The starting design is a nanobody directed at the CRISPR-associated endonuclease Cas2 from Bacteroides.

Target sequence: MYILITYDVDTTSKEGVRRLRCVAKACMDYGQRVQNSVFECKVTEAQYCLLKERIKSLIDMSLDSIRFYVLSKNENNRVEVVGVETAYKINDALII

Starting design: QVQLQESGGGLVQPGGSLTLSCAASGYEGQVISMGWFRQAPGKENEGVAAILVVIGAPTYADSVKGRFTISRDNAKDTVYLRMNSLKPEDTAIYYCASRELDFGGGGEWQYWGQGTQVTVSS

A model of the two together, with the target as the first chain:
């Protein structure tokens, strides 16, 4: 699977900088950093599930937003969102 | 067969502007990235600018930040490089490159154009 990950975090605080560093380390186990808070990963489905749980434990669910763009060859992309504004219950803001 | 065709190169005076374009065709899968690379005489090939197609996020080499702008036509498989405030150091052959979603590629740029010459000289 090919995953593009975007992390919206406030880096004006030391806690936000630390969270970004930790998330970046987690993502780079499976890929590379393409921008300050944007990552590309190649993973199996099992690795994707593990990476999501790891990232959920690293971010502040009340302050941060993560988007997981699951890319496919036929362009049937899906977006999974964790954190603020799309917090698991919101279904109106999936942008493709 | 994927084809990339650059255009817009030429001779320009220092401080001048050029816009390069790259028309792409023949993709079988999803295009992940499109970008521009350059090679000056006696120097290594270097990345200039790239765009992540899905999110439209641009990235630039430090040497061109604030002077160059990459963009993509949403209705076409065409990418542009607007180059302002050109310097003699920007003289190079500029190559368009792209990357499809590819399980064997490991993030490498797979498709390349023929290149277009940009010369900045008084």
């Amino acid at each position: 699977m090919y995953i593009l990950i975007t992390y919206d975090v406030d880096t004006t605080s030391k806690e936000g900088v630390r969270r970004l560093r930790c998330v970046a380390k987690a993502c780079m186990d499976y890929g590379q950093r393409v921008q300050n808070s944007v990552f590309e990963c190649k993973v199996t489905e099992a690795q994707y599930c593990l990476l999501k749980e790891r990232i959920k434990s690293l971010i502040d669910m009340s302050l941060d937003s993560i988007r997981f763009y699951v890319l496919s060859k036929n362009e049937n992309n899906r977006v999974e969102v964790v954190g603020v504004e799309t917090a698991y219950k919101i279904n109106d803001a999936l942008i493709i | 067969q994927v084809q990339l065709q650059e255009s817009g190169g030429g001779l320009v005076q220092p401080g001048g502007s050029l816009t390069l374009s790259c028309a792409a065709s023949g993709y079988e899968g999803q295009v992940i990235s499109m970008g521009w690379f350059r090679q000056a005489p006696g120097k290594e090939n270097e990345g200039v600018a790239a765009i992540l197609v899905v999110i439209g996020a641009p990235t630039y080499a430090d040497s061109v930040k604030g002077r160059f702008t990459i963009s993509r036509d949403n209705a076409k498989d065409t990418v542009y490089l607007r180059m302002n405030s050109l310097k003699p150091e920007d003289t190079a052959i500029y190559y368009c490159a792209s990357r499809e979603l590819d399980f064997g590629g490991g993030g490498e740029w797979q498709y390349w154009g023929q290149g277009t010459q940009v010369t900045v000289s008084s």

Every structure and outcome here reflects a computer model's reading of the interface, and none comes from the bench. Residues are numbered sequentially along each chain, not by an antibody scheme, and belong to the binder unless marked as the target's.

All three binding loops take part. In CDR1, Gln30 hydrogen-bonds to the target loop at Ser72, Lys73 and Asn77, while Ile32 rests on target Tyr2. CDR2 lays Leu52, Val54 and Ile55 across target strand residues Leu4, Val34, Tyr69 and Leu71. In CDR3, Arg99 forms a salt bridge with target Glu40, and Leu101 sits against target Tyr2, Leu71 and Ser72.

Each variant is compared with the parent, the best design so far, and its substitutions carry forward only if it improves on that parent.

## Variant 1: positions 29, 54, 58 and 99

Tyrosine in place of Gly29, leucine in place of Val54, tyrosine in place of Pro58 and threonine in place of Arg99 are, in short, predicted to be far worse. The model cannot place this variant with confidence. Threonine cannot keep the salt bridge to target Glu40, and leucine may crowd target Leu71, but neither effect is isolated.

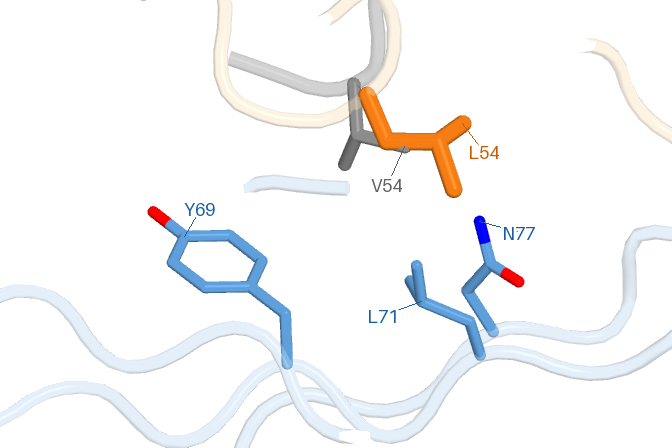
Leucine in place of Val54, overlaid on the parent's pose near target Tyr69, Leu71 and Asn77, with the old side chain gray, the new one orange and target residues blue. These views use one predicted model apiece and draw its polar contacts as dashes; a bond that most other predictions lack is treated as absent in the text.

## Variant 2: positions 57 and 107

Valine in place of Ala57 and phenylalanine in place of Gly107 produce tighter predicted binding than the parent. Ala57 only grazes target Gln35, whereas valine settles against it. Gly107 hardly reaches target Gln32, but the new ring spans target Tyr2, Gly31, Gln32, Glu40 and Lys42. Covering this unused surface probably outweighs the loss of Gln30's backbone bond to target Lys73. Both substitutions carry forward and share the credit.

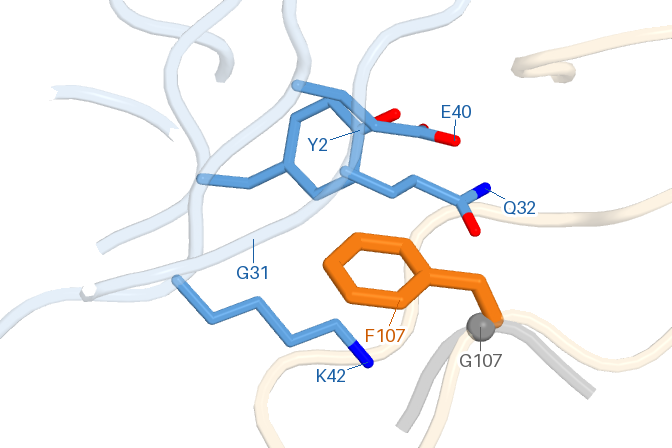
Phenylalanine in place of Gly107, with target Tyr2, Gly31, Gln32, Glu40 and Lys42.

## Variant 3: positions 29 and 52

For asparagine in place of Gly29 and phenylalanine in place of Leu52, the computed call is neutral. Asparagine turns a glancing contact with target Lys73 into a steady one. Phenylalanine keeps leucine's contacts with target Leu4 and Val34 and adds target Glu40, but Thr59 leaves target Val34. Gains and losses may cancel, and the parent stands.

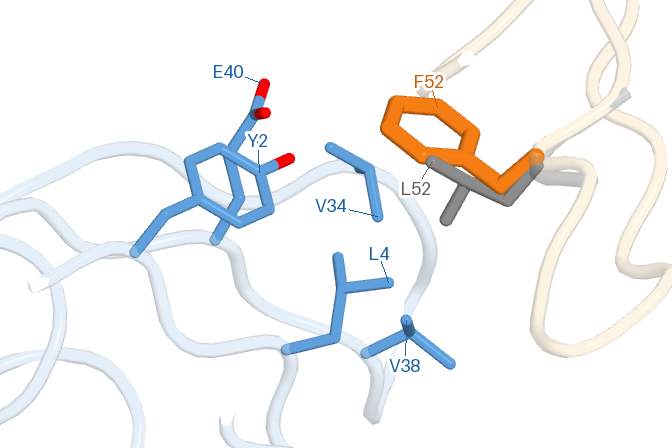
Phenylalanine in place of Leu52, with target Tyr2, Leu4, Val34, Val38 and Glu40.

## Variant 4: positions 31 and 105 to 107

With phenylalanine in place of Val31, asparagine in place of Gly105, proline in place of Gly106 and valine in place of Phe107, modelled binding moves sharply downward. No reliable pose emerges. Valine is probably too short to cover the ring's patch, and proline may distort the backbone where Gly106 bonds to target Lys42.

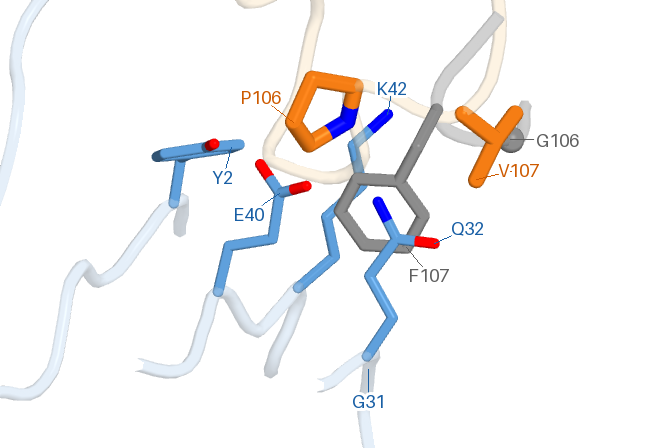
Valine in place of Phe107 and proline in place of Gly106, overlaid on the parent's pose near target Tyr2, Gln32, Glu40 and Lys42.

## Variant 5: positions 29 and 101

Asparagine in place of Gly29 and isoleucine in place of Leu101 can be summed up in a word of prediction: better. Asn29 again meets target Lys73, and isoleucine keeps leucine's partners, target Tyr2, Leu71, Ser72 and Lys73. Gln30 regains its backbone bond to target Lys73, and Arg99 adds a hydrogen bond to target Tyr2, suggesting that the loops seat more snugly. This variant becomes the parent.

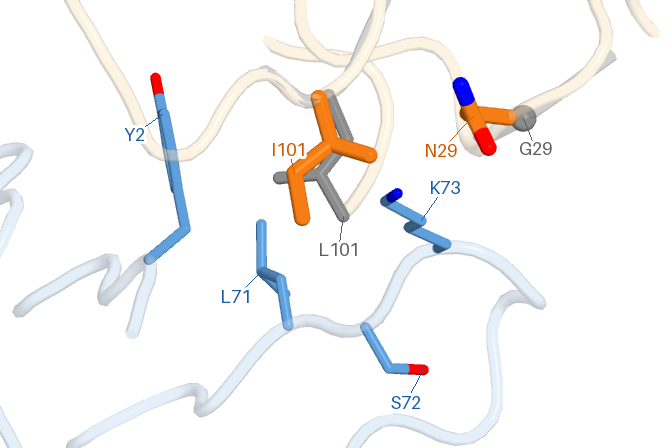
Isoleucine in place of Leu101 and asparagine in place of Gly29, with target Tyr2, Leu71, Ser72 and Lys73.

## Variant 6: positions 30, 32, 101 and 102

Alanine in place of Gln30, valine in place of Ile32, serine in place of Ile101 and glycine in place of Asp102 produce much looser predicted binding. The binder's position becomes uncertain. Every side chain shrinks, which plausibly costs both glutamine's hydrogen bonds to target Ser72 and Asn77 and the nonpolar cover over target Tyr2 and Leu71.

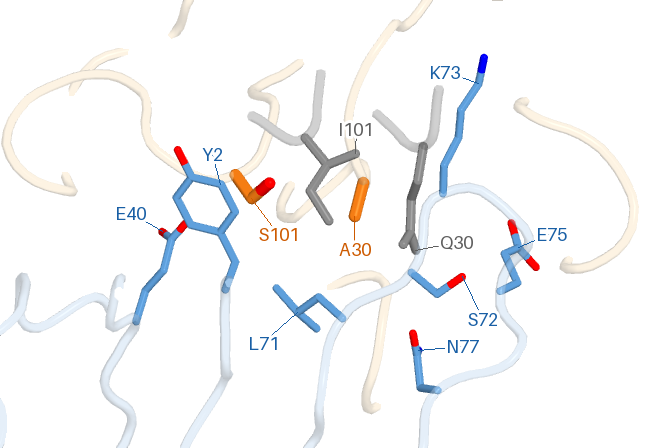
Alanine in place of Gln30 and serine in place of Ile101, with target Tyr2, Leu71, Ser72, Lys73, Glu75 and Asn77.

## Variant 7: positions 52 and 54

For phenylalanine in place of Leu52 and alanine in place of Val54, the modelled verdict is unfavorable. The new residues keep the old partners, target Leu4 and Val34 for position 52 and target Leu71 for position 54. Ile55 gains target Leu4, while Arg99 loses its hydrogen bond to target Tyr2. These small shifts do not clearly explain the decline.

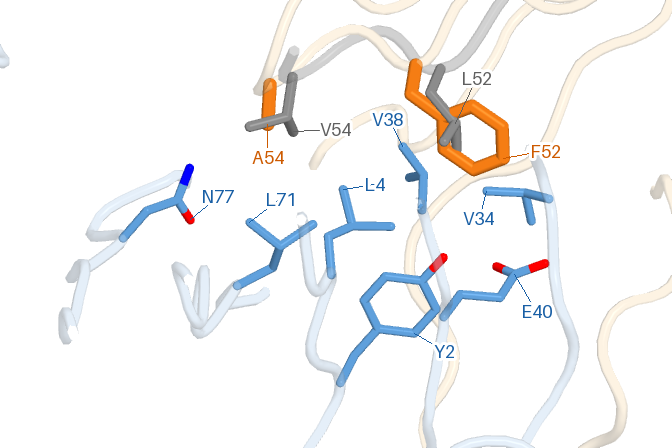
Phenylalanine in place of Leu52 and alanine in place of Val54, with target Leu4, Val34, Glu40 and Leu71.

## Variant 8: positions 106 and 107

With glutamate in place of Gly106 and serine in place of Phe107, predicted binding falls steeply. The model finds no convincing placement. Serine leaves little to cover the target surface between Tyr2 and Lys42. Glutamate might seem a match for that lysine, but the parent reaches it through Gly106's backbone, which may need glycine's flexibility.

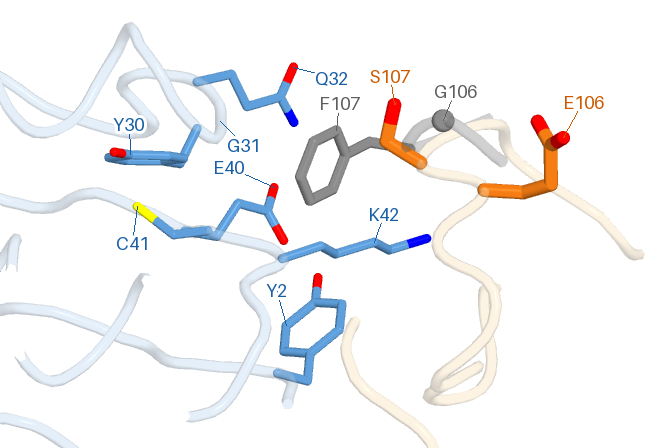
Serine in place of Phe107 and glutamate in place of Gly106, overlaid on the parent's pose near target Tyr2, Gln32, Glu40 and Lys42.

## Variant 9: positions 29, 32, 58 and 101

Serine in place of Asn29, valine in place of Ile32, leucine in place of Pro58 and glycine in place of Ile101 are, in brief, computed to be far worse. The pose is unresolved. As in variant 6, positions 32 and 101 shrink together, so thinner cover over target Tyr2 is a reasonable suspect.

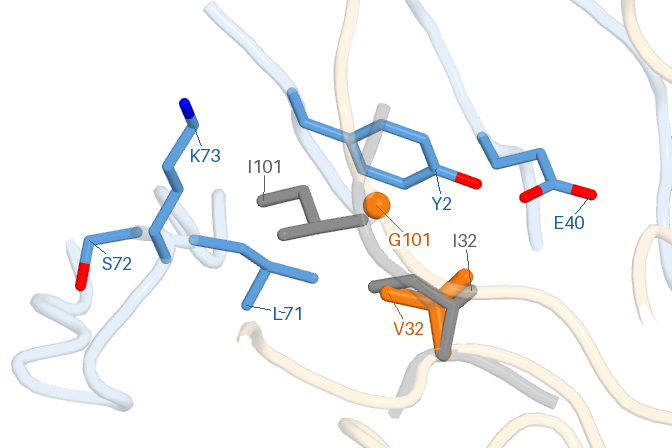
Glycine in place of Ile101 and valine in place of Ile32, overlaid on the parent's pose near target Tyr2, Leu71, Ser72 and Lys73.

## Variant 10: positions 32 and 107

Asparagine in place of both Ile32 and Phe107 produces far weaker predicted binding than the parent. No dependable complex forms in the model. Both original side chains lie against target Tyr2, and small polar amides are probably poor partners for its ring.

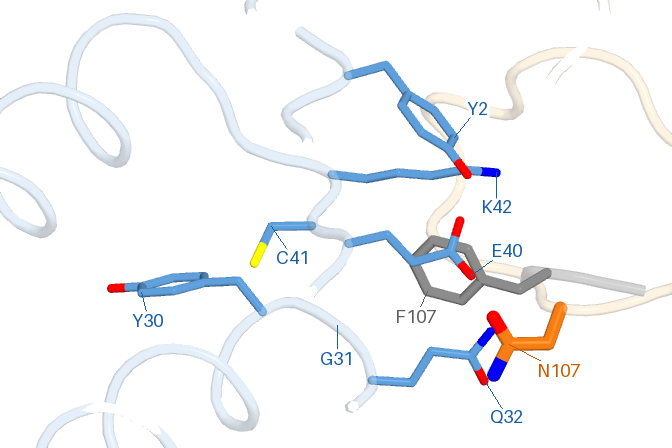
Asparagine in place of Phe107, overlaid on the parent's pose near target Tyr2, Gln32, Glu40 and Lys42.

## Variant 11: positions 101 and 104

For leucine in place of Ile101 and aspartate in place of Gly104, the predicted effect is unfavorable. Leucine touches the same target residues as isoleucine. Aspartate gives up glycine's backbone bond to target Lys42 and forms no salt bridge, although Gly105 picks up a bond to that lysine and Val54 reaches target Leu4. Either substitution could be responsible, as the first undoes part of variant 5.

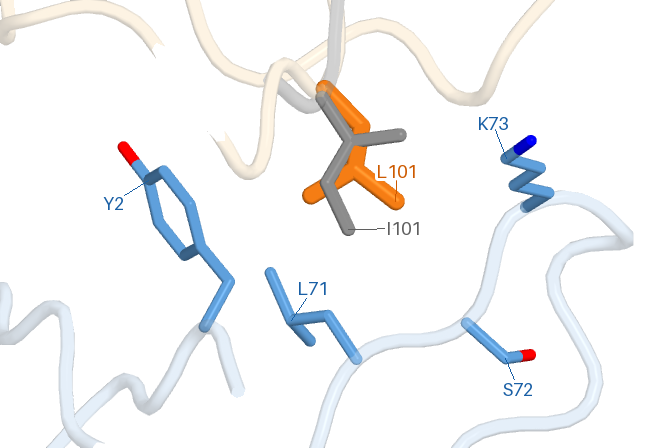
Leucine in place of Ile101, with target Tyr2, Leu71, Ser72 and Lys73.

## Variant 12: positions 52, 54, 58 and 103

With phenylalanine in place of Leu52, alanine in place of Val54, arginine in place of Pro58 and glutamate in place of Phe103, modelled binding moves upward. Phe52 extends to target Glu40, Ala54 stays on target Leu71, and Arg58 keeps the backbone bond to target Gln35. Glu103 trades the ring's contacts with target Met1 and Tyr2 for a salt bridge to target Lys73. Asp102 switches from a backbone bond to a salt bridge with target Lys42, while Arg99 loses its bond to target Tyr2.

The first two substitutions alone fare worse against the same parent in variant 7, so the difference lies with Arg58, Glu103 or both. The new charge pairs are the likeliest reason. All four substitutions carry forward.

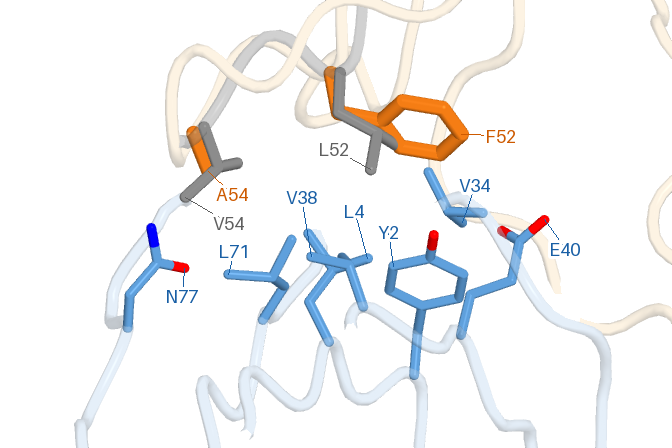
Phenylalanine in place of Leu52 and alanine in place of Val54, with target Leu4, Val34, Glu40 and Leu71.

## Variant 13: positions 32, 56, 102 and 106

Tyrosine in place of Ile32, isoleucine in place of Gly56, isoleucine in place of Asp102 and serine in place of Gly106 come out, simply put, far worse in prediction. The model cannot settle on an arrangement. Isoleucine cannot form Asp102's salt bridge to target Lys42, and tyrosine may crowd target Tyr2. Gly56 has no steady target contact, so any harm there may come through loop shape.

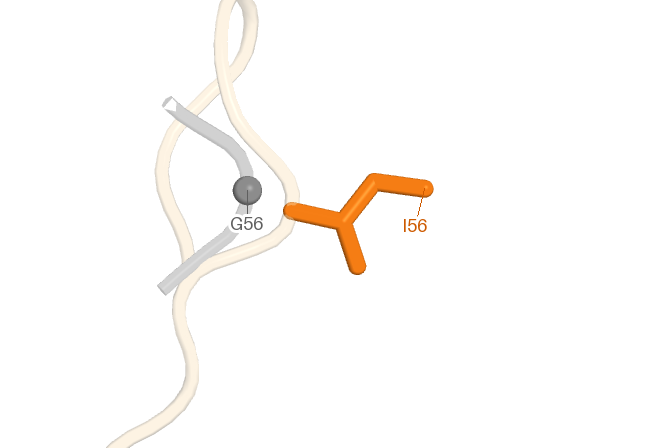
Isoleucine in place of Gly56, overlaid on the parent's pose, with no target residue close enough to draw.

## Variant 14: positions 29, 32, 52 and 107

Serine in place of Asn29, tyrosine in place of Ile32, and leucine in place of both Phe52 and Phe107 produce much looser computed binding. No trustworthy pose remains. Leu52 serves in earlier parents, which points suspicion elsewhere, particularly at the two changes beside target Tyr2. Leucine at 107 is nonpolar but may lack the ring's breadth.

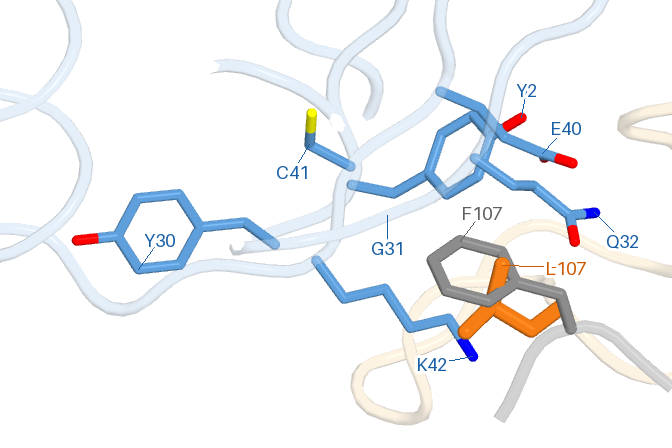
Leucine in place of Phe107, overlaid on the parent's pose near target Tyr2, Gln32, Glu40 and Lys42.

## Variant 15: positions 57 and 103

For isoleucine in place of Val57 and alanine in place of Glu103, the model's call is unfavorable. Isoleucine keeps valine's contacts with target Gln35 and Val38. Alanine loses the salt bridge to target Lys73, and Asp102's bridge to target Lys42 goes too. This supports a role for the charge pairs, though isoleucine may contribute to the decline.

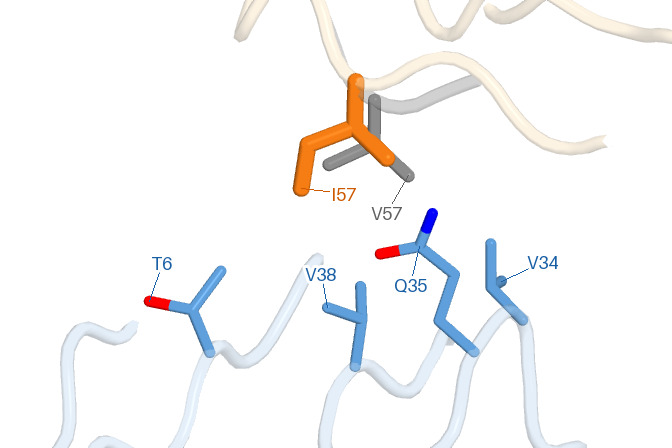
Isoleucine in place of Val57, with target Thr6, Val34, Gln35 and Val38.

## Variant 16: positions 52 and 57

With glutamate in place of Phe52 and alanine in place of Val57, expected binding drops far below the parent's. The placement is unreliable. In the parent's pose, glutamate would put a charge against nonpolar target Leu4 and Val34 and beside like-charged target Glu40, a likely mismatch. Alanine also offers less to target Gln35 and Val38.

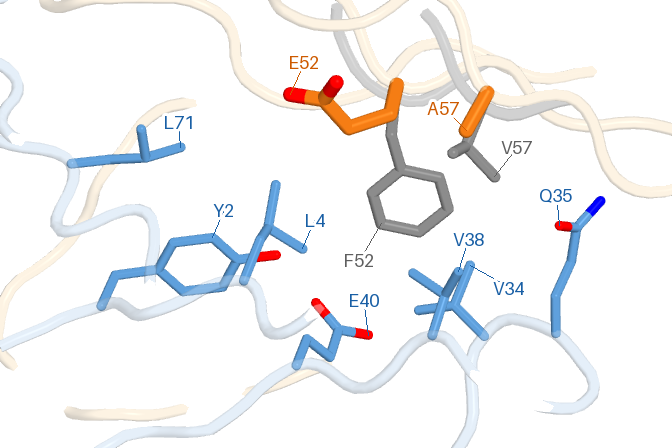
Glutamate in place of Phe52 and alanine in place of Val57, overlaid on the parent's pose near target Leu4, Val34, Gln35, Val38 and Glu40.

## Variant 17: positions 29 and 104

Glutamate in place of Asn29 and tyrosine in place of Gly104 amount to a far worse prediction. The model is unsure where the binder sits. An acid near target Lys73 looks reasonable, so the likelier problem is a bulky residue where Gly104's backbone bonds to target Lys42, though the two are not tested separately.

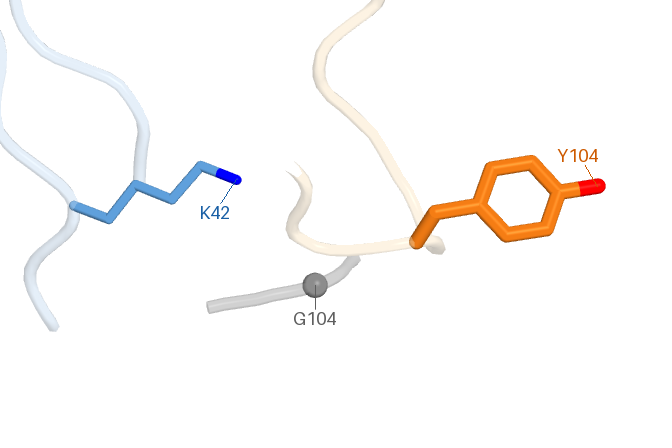
Tyrosine in place of Gly104, overlaid on the parent's pose near target Lys42.

## Variant 18: positions 52 and 57

Isoleucine in place of both Phe52 and Val57 produces much looser predicted binding. The pose survives: Ile52 keeps target Leu4 and Val34 but loses target Glu40, Ile57 keeps target Gln35 and Val38, and Thr59 leaves target Val34. These modest losses do not account for so large a drop. Isoleucine's branching near the backbone may fit poorly at 52, or its extra bulk may be unwelcome at 57.

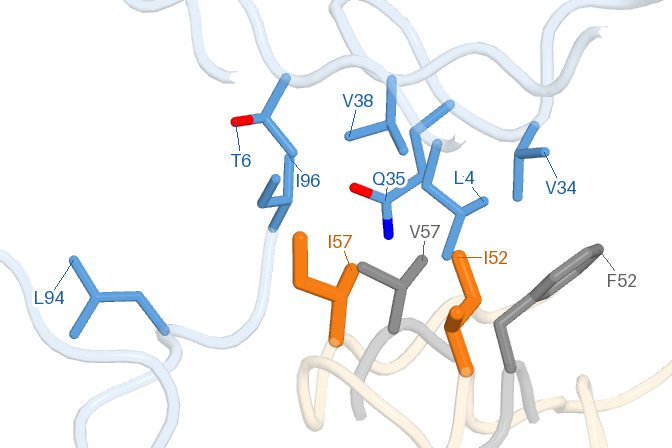
Isoleucine in place of Phe52 and Val57, with target Leu4, Thr6, Val34, Gln35 and Val38.

## What the target favors

The best design is variant 12, which has a confidently modelled interface and is predicted to bind far better than the start. It carries Asn29, Phe52, Ala54, Val57, Arg58, Ile101, Glu103 and Phe107.

Final design: QVQLQESGGGLVQPGGSLTLSCAASGYENQVISMGWFRQAPGKENEGVAAIFVAIGVRTYADSVKGRFTISRDNAKDTVYLRMNSLKPEDTAIYYCASREIDEGGGFEWQYWGQGTQVTVSS

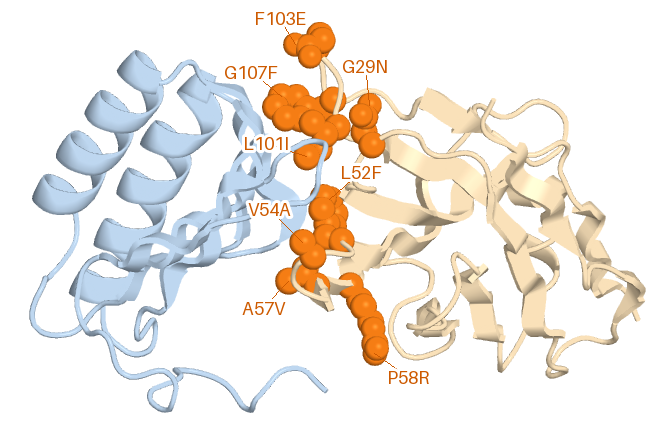
The whole final complex, with the target pale blue, the binder pale orange and side chains that differ from the start as orange spheres.

The predictions favor nonpolar cover over the target's strands. That means a broad aromatic ring at 107 across target Tyr2, Gln32, Glu40 and Lys42, with isoleucine at 32 against target Tyr2 and at 101 against target Leu71. In CDR2 it means phenylalanine or leucine at 52 over target Leu4 and Val34, Ile55 against target Leu4 and Tyr69, and valine at 57 against target Gln35 and Val38.

Around that core, they favor matched polar partners: Gln30 for the target loop from Ser72 to Asn77, Arg99 for target Glu40, and acids at 102 and 103 for target Lys42 and Lys73. Glycines at 104 and 106 present their backbones to target Lys42.

The predictions argue against smaller or polar residues at 32, 101 and 107, tyrosine at 32, glutamate or isoleucine at 52, isoleucine at 57, and replacing those two glycines. Every variant changes several residues at once, so each of these preferences is an inference from combinations.